# Editing a nanobody against a clostridial sigma factor domain protein

The surface this nanobody covers is a mostly helical patch with an adjoining loop, where aromatic and charged side chains lie beside exposed backbone. It belongs to an RNA polymerase sigma factor 70 region 4 type 2 domain-containing protein from Clostridia.

Target sequence, possibly a single domain: MKSGLNIDNEIIFFAYKFAYRLCGNRKAAEKLVEFSIEGHYKHCQDNSLLLLKGIWQEFVKYYGFIEFQEGAEVQKILLSLPVQLRCGVILKDIFKYDYEQIAQVLSITPQEVQKIVAQGRRRVVASRKMLTEETIKG

Starting nanobody: QVQLVEYGGGSVQAGGYLRLSCVASGSTSSITATGWYRQAPGKERELVASITDDDRTNYADSVKGRFTISRDNAKNTVYLQMNSLKPEDTAVYYCAANLRTDPGKKYWGQGTQVTVSS

The two are predicted to dock like this:
């Protein structure tokens, strides 16, 4: 069926974008997507949240055992976050999911998601504020 | 929570071999990947090899073909077979593990010294 094939290509690009935001390394992101698609593809054809959950689980498995490299300025701030806070901010502020959807991805409660996103946002703001203050007072 | 203990470090001559063991205890069923790092004096800690709970392996370029990582689930043990050792392999070797239940936190052993003399 042609719609299934089209969905597969879009889902691969979607998964890669998420994986890249997590690890900041193109080869690492490609590996995460590969491992996640093999394990989750049939169950994720029409459910992108299950695919993102799989990518998150593989990322946690391989953390520190796959090289992570530099990215853009915003990516560097994201990479400075503890991984659970990083994932929460990515899903909430970049992908625009609600707390219930993020809870499904992270396998935690929506209340825990709310705390994670708030903490991640505070660290992002603090990092940007510190850079601005250093430039002005400099 | 897990505890990791390294065994098998020591001194050998260049060209020799050693086998390191990393024995895990505690919540070992939560371990998704285990690996070996090393830190030479004055250098940053670097990844040497890793193995996942589904037996996928990864090696640093500097050790490919000389080192082999493996695991024995029944003994909660991960091994690093180090062949054709060089003085450049001299370092403290650390075992590390990732747990499914504690994202982003690495659990570390205390380290074991490996010294390769000319």
């Amino acid at each position: 069926m042609k719609s299934g094939l089209n969905i597969d290509n879009e889902i691969i690009f979607f998964a890669y974008k998420f994986a890249y935001r997590l690890c900041g390394n193109r080869k690492a992101a490609e590996k995460l997507v590969e491992f996640s698609i093999e394990g989750h593809y049939k169950h994720c054809q029409d459910n992108s949240l299950l695919l993102l959950k799989g990518i998150w689980q593989e990322f946690v498995k391989y953390y520190g055992f796959i090289e992570f490299q530099e990215g853009a300025e915003v990516q560097k701030i994201l990479l400075s976050l503890p991984v659970q806070l990083r994932c929460g901010v990515i899903l909430k502020d970049i992908f625009k999911y609600d707390y219930e959807q993020i809870a499904q991805v992270l396998s935690i409660t929506p209340q825990e998601v709310q705390k994670i996103v708030a903490q991640g946002r505070r660290r992002v703001v603090a990092s940007r504020k510190m850079l601005t203050e250093e430039t002005i007072k400099g | 929570q897990v505890q990791l203990v390294e065994y098998g470090g020591g001194s050998v001559q260049a060209g020799g071999y050693l086998r390191l063991s990393c024995v895990a205890s505690g919540s070992t069923s939560s371990i998704t990947a285990t690996g070996w790092y090393r830190q030479a004096p004055g250098k940053e800690r670097e990844l040497v090899a890793s193995i996942t709970d589904d037996d996928r392996t990864n090696y640093a370029d500097s050790v490919k073909g000389r080192f082999t990582i493996s695991r024995d689930n029944a003994k909660n043990t991960v091994y690093l077979q180090m062949n054709s050792l060089k003085p450049e392999d001299t370092a403290v070797y650390y075992c590390a593990a990732n747990l499914r239940t504690d994202p982003g936190k690495k659990y570390w052993g205390q380290g074991t010294q490996v010294t390769v003399s000319s």

Binding was never measured, and all structures and outcomes here are predictions. Numbering runs sequentially along each chain and follows no antibody scheme. Each step edits the template, the best nanobody so far, in its binding loops (CDR1, CDR2 and CDR3).

1. What do D53E and D54N in CDR2 do alongside R100P and K106D in CDR3? D53 forms a salt bridge with target K61, and K106 hydrogen-bonds to the target's Y63 backbone and rests on its G64. D54 and R100 only graze the surface. The set is computed to be unfavorable, and no reliable binding pose emerges. Reversing a charge or stiffening CDR3 with proline could be responsible.

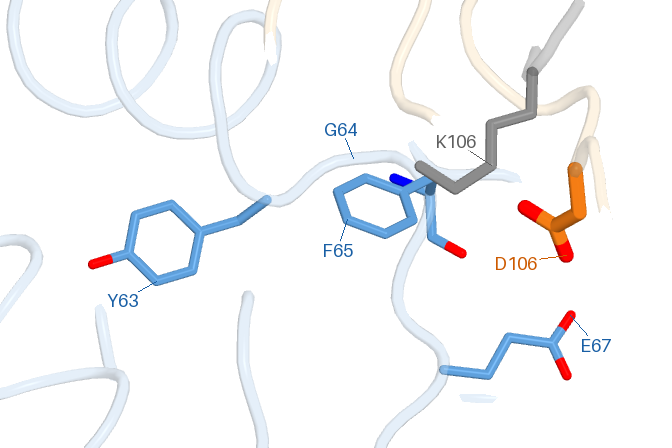
K106D is shown near target Y63, G64 and F65, with the old side chain gray, the new one orange and target residues blue. Here and below, any dashes link polar atoms that lie close in one sampled model; the description keeps to bonds found in a majority of the models.

2. How does the nanobody fare with A33G, S50N, R56L and N98K? A33, S50 and N98 all touch target F65, and N98 also hydrogen-bonds to nearby target backbone. R56, in CDR2, pairs with the target's E38 and E58 and contacts its F35 and Y62. These edits are predicted to weaken binding, leaving the placement uncertain. Leucine cannot replace arginine's salt bridges, which may be part of the cost.

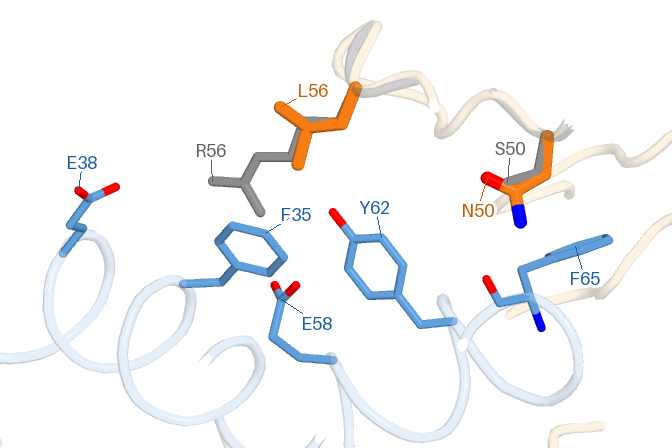
R56L and S50N are overlaid on the template's pose beside target F35, E38, E58, Y62 and F65.

3. What follows from T32N, T52H, N98F and R100K, spread across all three loops? T32 lies against target K61 and T52 against target K61 and Y62. N98 bonds to the backbone of target V60, K61 and Y63, while R100 skims target V60. The combination is computed to be unfavorable. Its contacts cannot be assigned reliably, but the new rings at 52 and 98 may fit poorly where smaller side chains sat.

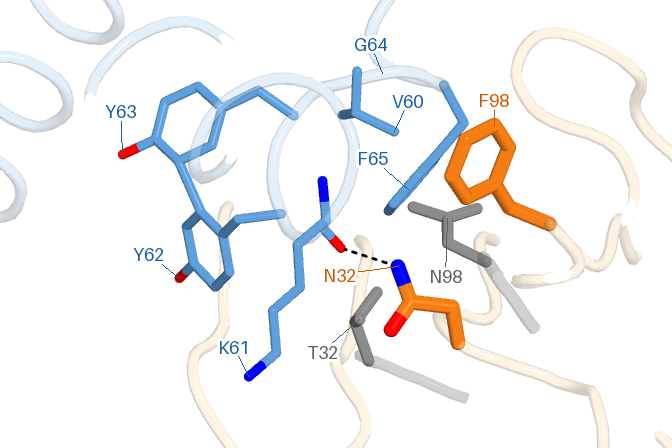
N98F and T32N appear with the target stretch from V60 to F65.

4. Does pairing G35Y in CDR1 with T52S in CDR2 help or hurt? G35 has only marginal contact with target F65, and T52 leans on target K61 and Y62. The pair is predicted to weaken binding, with no dependable pose. Tyrosine may crowd target F65, while serine gives up a methyl group that could matter for packing.

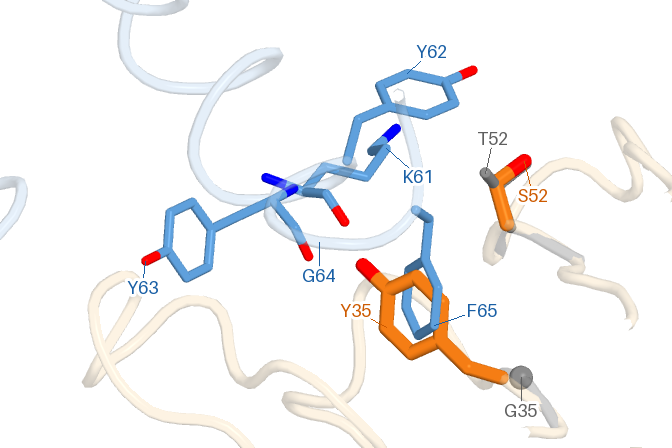
T52S and G35Y are superimposed on the template's pose near target K61, Y62 and F65.

5. What happens with A33S and G35A, both in CDR1? A33 sits against target K61 and F65, while G35 scarcely reaches that phenylalanine. The pair is computed to be strongly favorable and enters the template. S33 now hydrogen-bonds to the target's K61 backbone, and A35 packs against its F65. Elsewhere, nanobody Y37 shifts its hydrogen bond from the target's G64 backbone to that of F65, and nanobody N58 bonds to target Y62. In exchange, nanobody N98 loses its bonds to target K61 and Y63, and nanobody R56 approaches the like charge of target K61. A hydroxyl finding a partner and a methyl filling a gap plausibly explain the gain, though neither is tested alone.

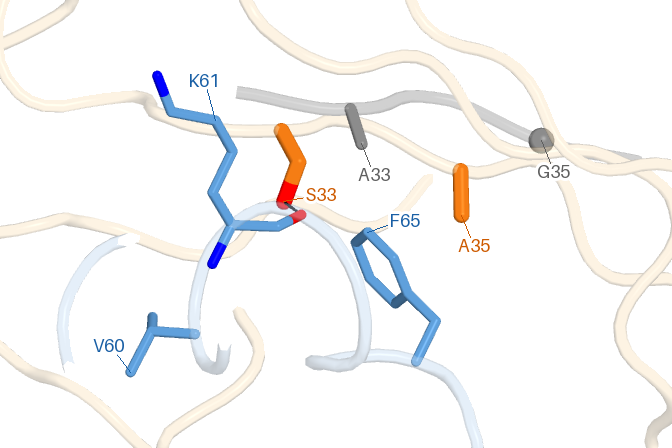
A33S and G35A are drawn with target V60, K61 and F65.

6. How does CDR2 respond to T52D and N58S? T52 contacts target K61 and Y62, and N58 both touches and hydrogen-bonds to that tyrosine. The edits are predicted to weaken binding greatly, and the complex is no longer well defined. Both may remove support from target Y62, and aspartate may be costly to bury even near a lysine.

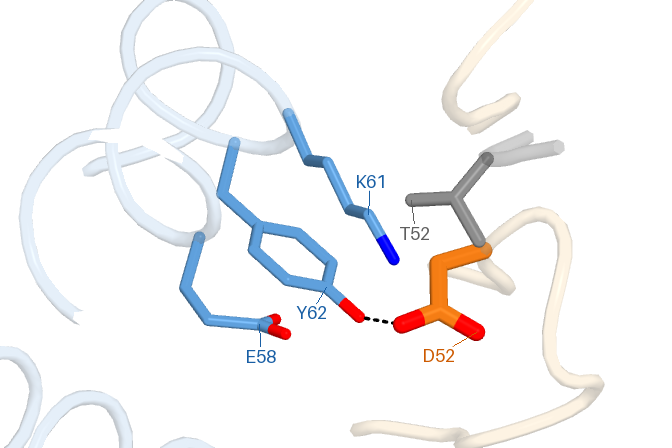
T52D is shown beside target E58, K61 and Y62.

7. What comes of S33I, T52R, R56Y and T57G? S33 bonds to the target's K61 backbone, T52 and R56 lie against target Y62, and T57 brushes it. R56 also forms a salt bridge with target E58. This set is computed to be highly unfavorable and yields no trustworthy pose. Likely liabilities include losing the serine hydroxyl, losing the salt bridge and placing a long, positive side chain at 52 beside target K61.

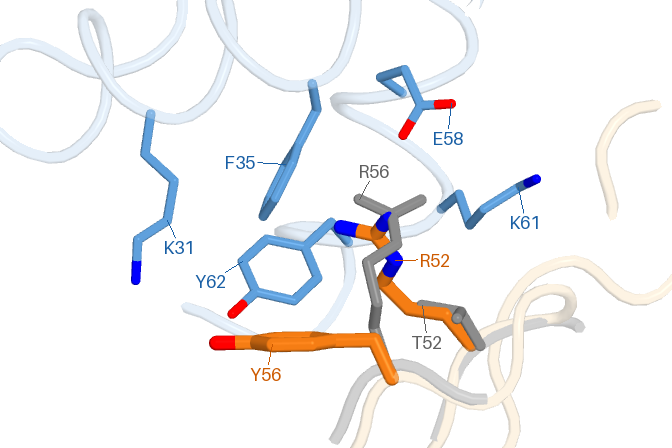
R56Y and T52R are laid over the template's pose near target F35, E58, K61 and Y62.

8. Where do T34A, T57V, N58S and P103V lead? T34 and T57 make only glancing contacts, N58 bonds to target Y62, and P103 in CDR3 rests on target W56 and V60. Together the edits are predicted to weaken binding sharply, and the nanobody cannot be placed with confidence. Proline may hold CDR3 in a useful shape. N58S also recurs from step 6, which makes it suspect without isolating it.

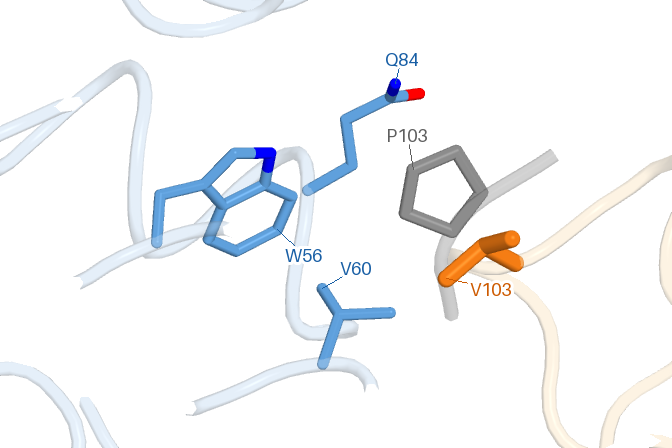
P103V appears with target W56, V60 and Q84.

9. What does K106Y do on its own? In the template, this CDR3 lysine lies against target F65. The edit is predicted to strengthen binding and is carried forward. Y106 hydrogen-bonds to the backbone of target V60 and G64 and packs against target G64, F65 and V83. Nanobody D54 gains a salt bridge with target K61, and framework L47 reaches target I66, although nanobody N58 and N98 lose hydrogen bonds. Tyrosine seems to suit this spot by offering a ring to nonpolar side chains and a hydroxyl to exposed backbone.

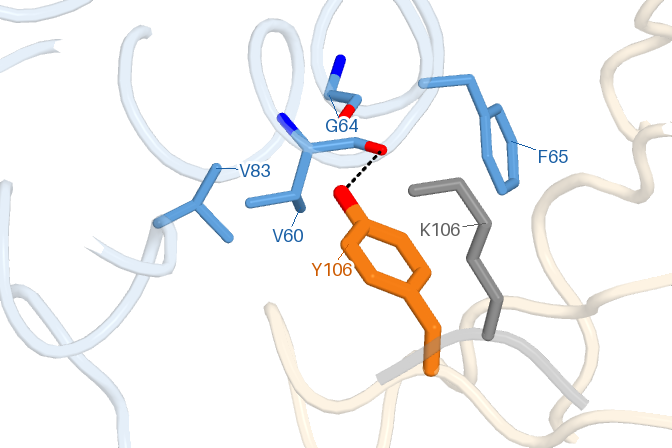
K106Y is drawn among target V60, G64, F65 and V83.

10. Which way do T32I and S33A move the design? Both original CDR1 residues touch target K61, and S33 also bonds to its backbone and contacts target F65. The pair is computed to be strongly unfavorable. I32 and A33 keep the packing, but the hydrogen bond disappears, as do the salt bridge from nanobody D54 and the contact of nanobody S50 with target F65. The missing hydroxyl is a plausible cause, though the edits are not separated.

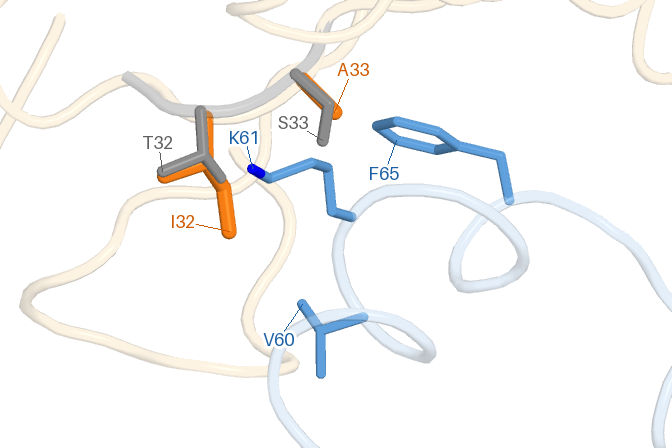
S33A and T32I are shown with target V60, K61 and F65.

11. How do P103G and Y106W play out in CDR3? P103 touches target W56 and bonds through its backbone to target Q84, while Y106 bonds to target V60 and G64 and reaches target V83. The change is predicted to weaken binding. G103 makes only faint contacts, and W106 lies on target G64 and F65 without the tyrosine's hydrogen bonds. Nanobody R56 also loses its salt bridge to target E58. A floppier loop and a larger ring lacking a hydroxyl could both contribute.

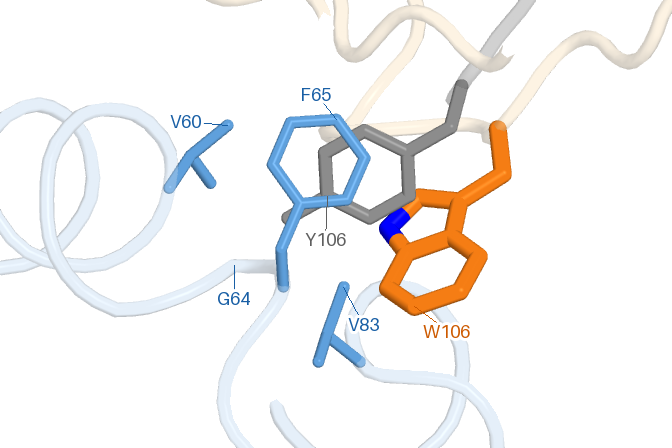
Y106W appears beside target V60, G64, F65 and V83.

12. What is the effect of S33M with T34V in CDR1? S33 bonds to the target's K61 backbone and touches its F65, which T34 hardly contacts. The pair is computed to be very unfavorable, with no convincing pose. Methionine cannot reproduce the hydroxyl's bond and is probably too long for a position so near the target backbone.

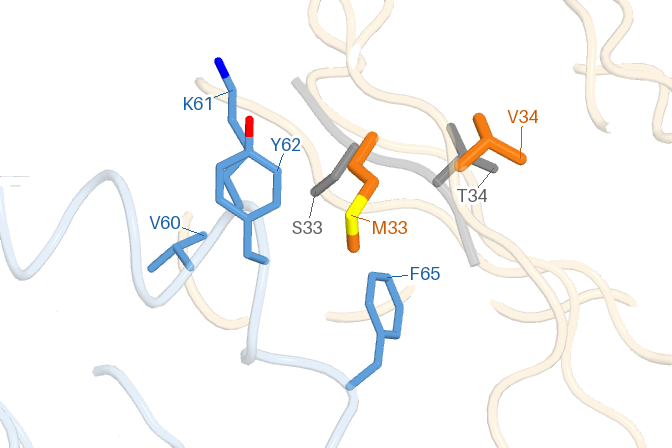
S33M and T34V are drawn near target V60, K61, Y62 and F65.

13. What results from T34F and A35E in CDR1 plus N98Y and G104W in CDR3? A35 packs against target F65 and N98 against target V60, whereas T34 and G104 just skim the surface. These edits are predicted to weaken binding severely, and no clear arrangement emerges. Every replacement adds bulk, so crowding is likely, and glutamate would also put a charge against the nonpolar ring of target F65.

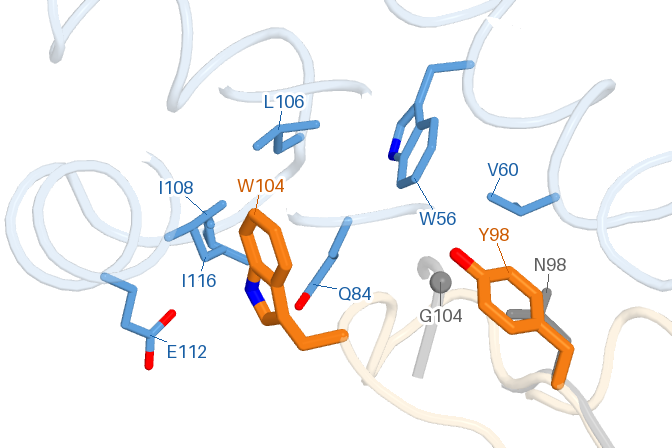
G104W and N98Y are overlaid on the template's pose near target W56, V60 and Q84.

14. How does the template take S33D, A96L, P103L and G104A? S33 bonds to the target's K61 backbone, P103 meets target W56 and Q84, and A96 and G104 touch the target only lightly. The set is computed to be markedly unfavorable, leaving the contacts unresolved. Aspartate normally cannot donate a hydrogen bond as serine does, and replacing both proline and glycine may reshape CDR3.

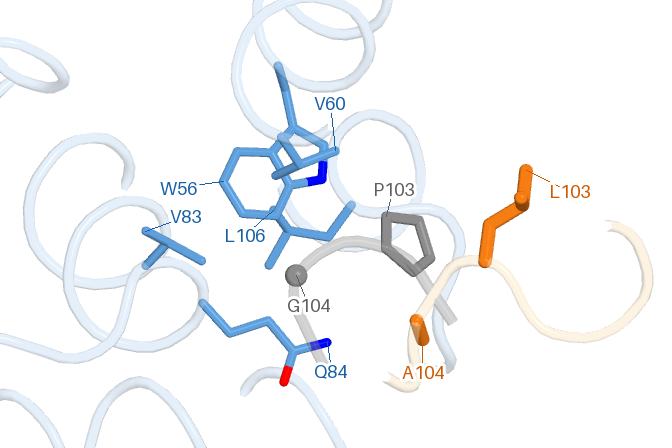
P103L and G104A are superimposed on the template's pose beside target W56, V60, V83 and Q84.

15. What do T28I, T32I, N98M and Y106K do together? T28 has no lasting target contact, T32 touches target K61, and N98 touches target V60. Y106 bonds to target backbone and packs against target G64, F65 and V83. The set is predicted to strengthen binding and becomes the template. I32 now covers target V60 as well as K61, M98 spans target V60, G64 and F65, and nanobody P103 regains target V60. K106 retains only target F65, I28 still has no steady partner, and nanobody S33, L47 and S50 lose some packing. Nonpolar coverage around target V60 may outweigh these losses. The presence of T32I here also hints that S33A is the costlier edit in step 10.

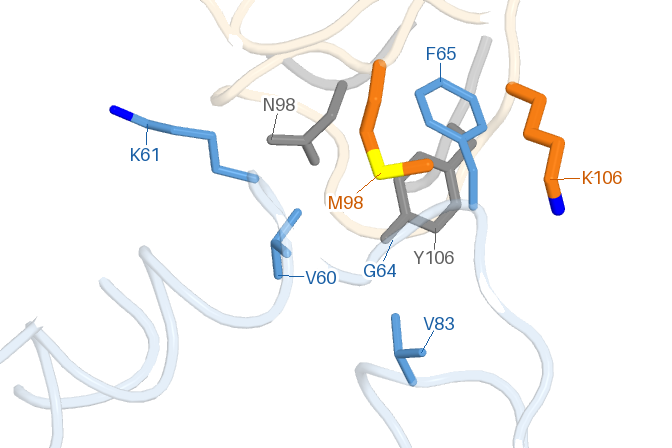
Y106K and N98M are shown with target V60, K61, G64, F65 and V83.

16. What does A35F do alone? The methyl group of this CDR1 alanine rests against target F65. The edit is computed to be strongly unfavorable, and no reliable pose remains. The space probably admits only a small side chain, consistent with the poorer variants carrying tyrosine or glutamate here.

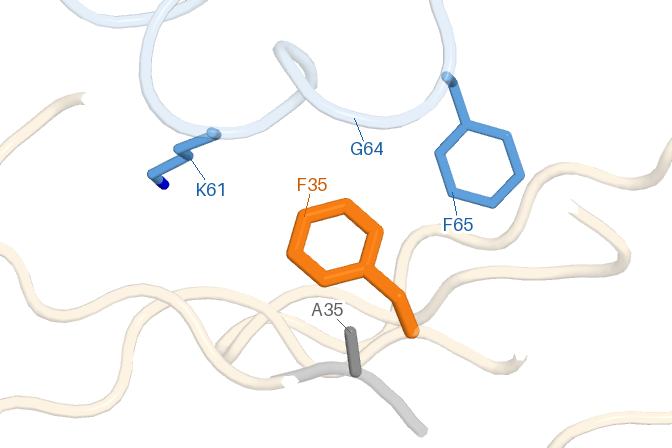
A35F appears next to target K61, G64 and F65.

The best design overall comes from step 15 and is predicted to bind far more strongly than the starting nanobody. It carries T28I, T32I, A33S, G35A and N98M, with position 106 back at lysine.

Final nanobody: QVQLVEYGGGSVQAGGYLRLSCVASGSISSIISTAWYRQAPGKERELVASITDDDRTNYADSVKGRFTISRDNAKNTVYLQMNSLKPEDTAVYYCAAMLRTDPGKKYWGQGTQVTVSS

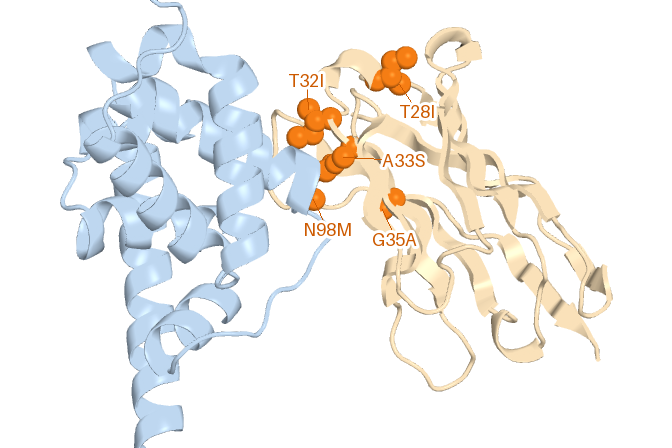
The whole final complex shows the target in pale blue and the nanobody in pale orange, with side chains that differ from the start as orange spheres.

The predictions favor a binder that fits closely around target V60, K61, Y62 and F65. In CDR1, they favor serine at 33 to bond with the target's K61 backbone, together with alanine at 35 to meet target F65 alongside framework Y37 and L47. Nonpolar I32, M98 and P103 of the nanobody cover target V60, and the proline also reaches target W56. In CDR2, the preferred design keeps T52 and N58 against target Y62, acidic D53 opposite target K61 and basic R56 opposite target E58. Position 106 accepts tyrosine or lysine, with tyrosine favored in the only direct comparison and untested beside M98.

The predictions argue most directly against bulk at nanobody position 35. With less certainty, because those edits come in groups, they also disfavor replacing S33, T52, R56, N58 or P103, putting an aromatic ring or lysine at 98, and enlarging G104.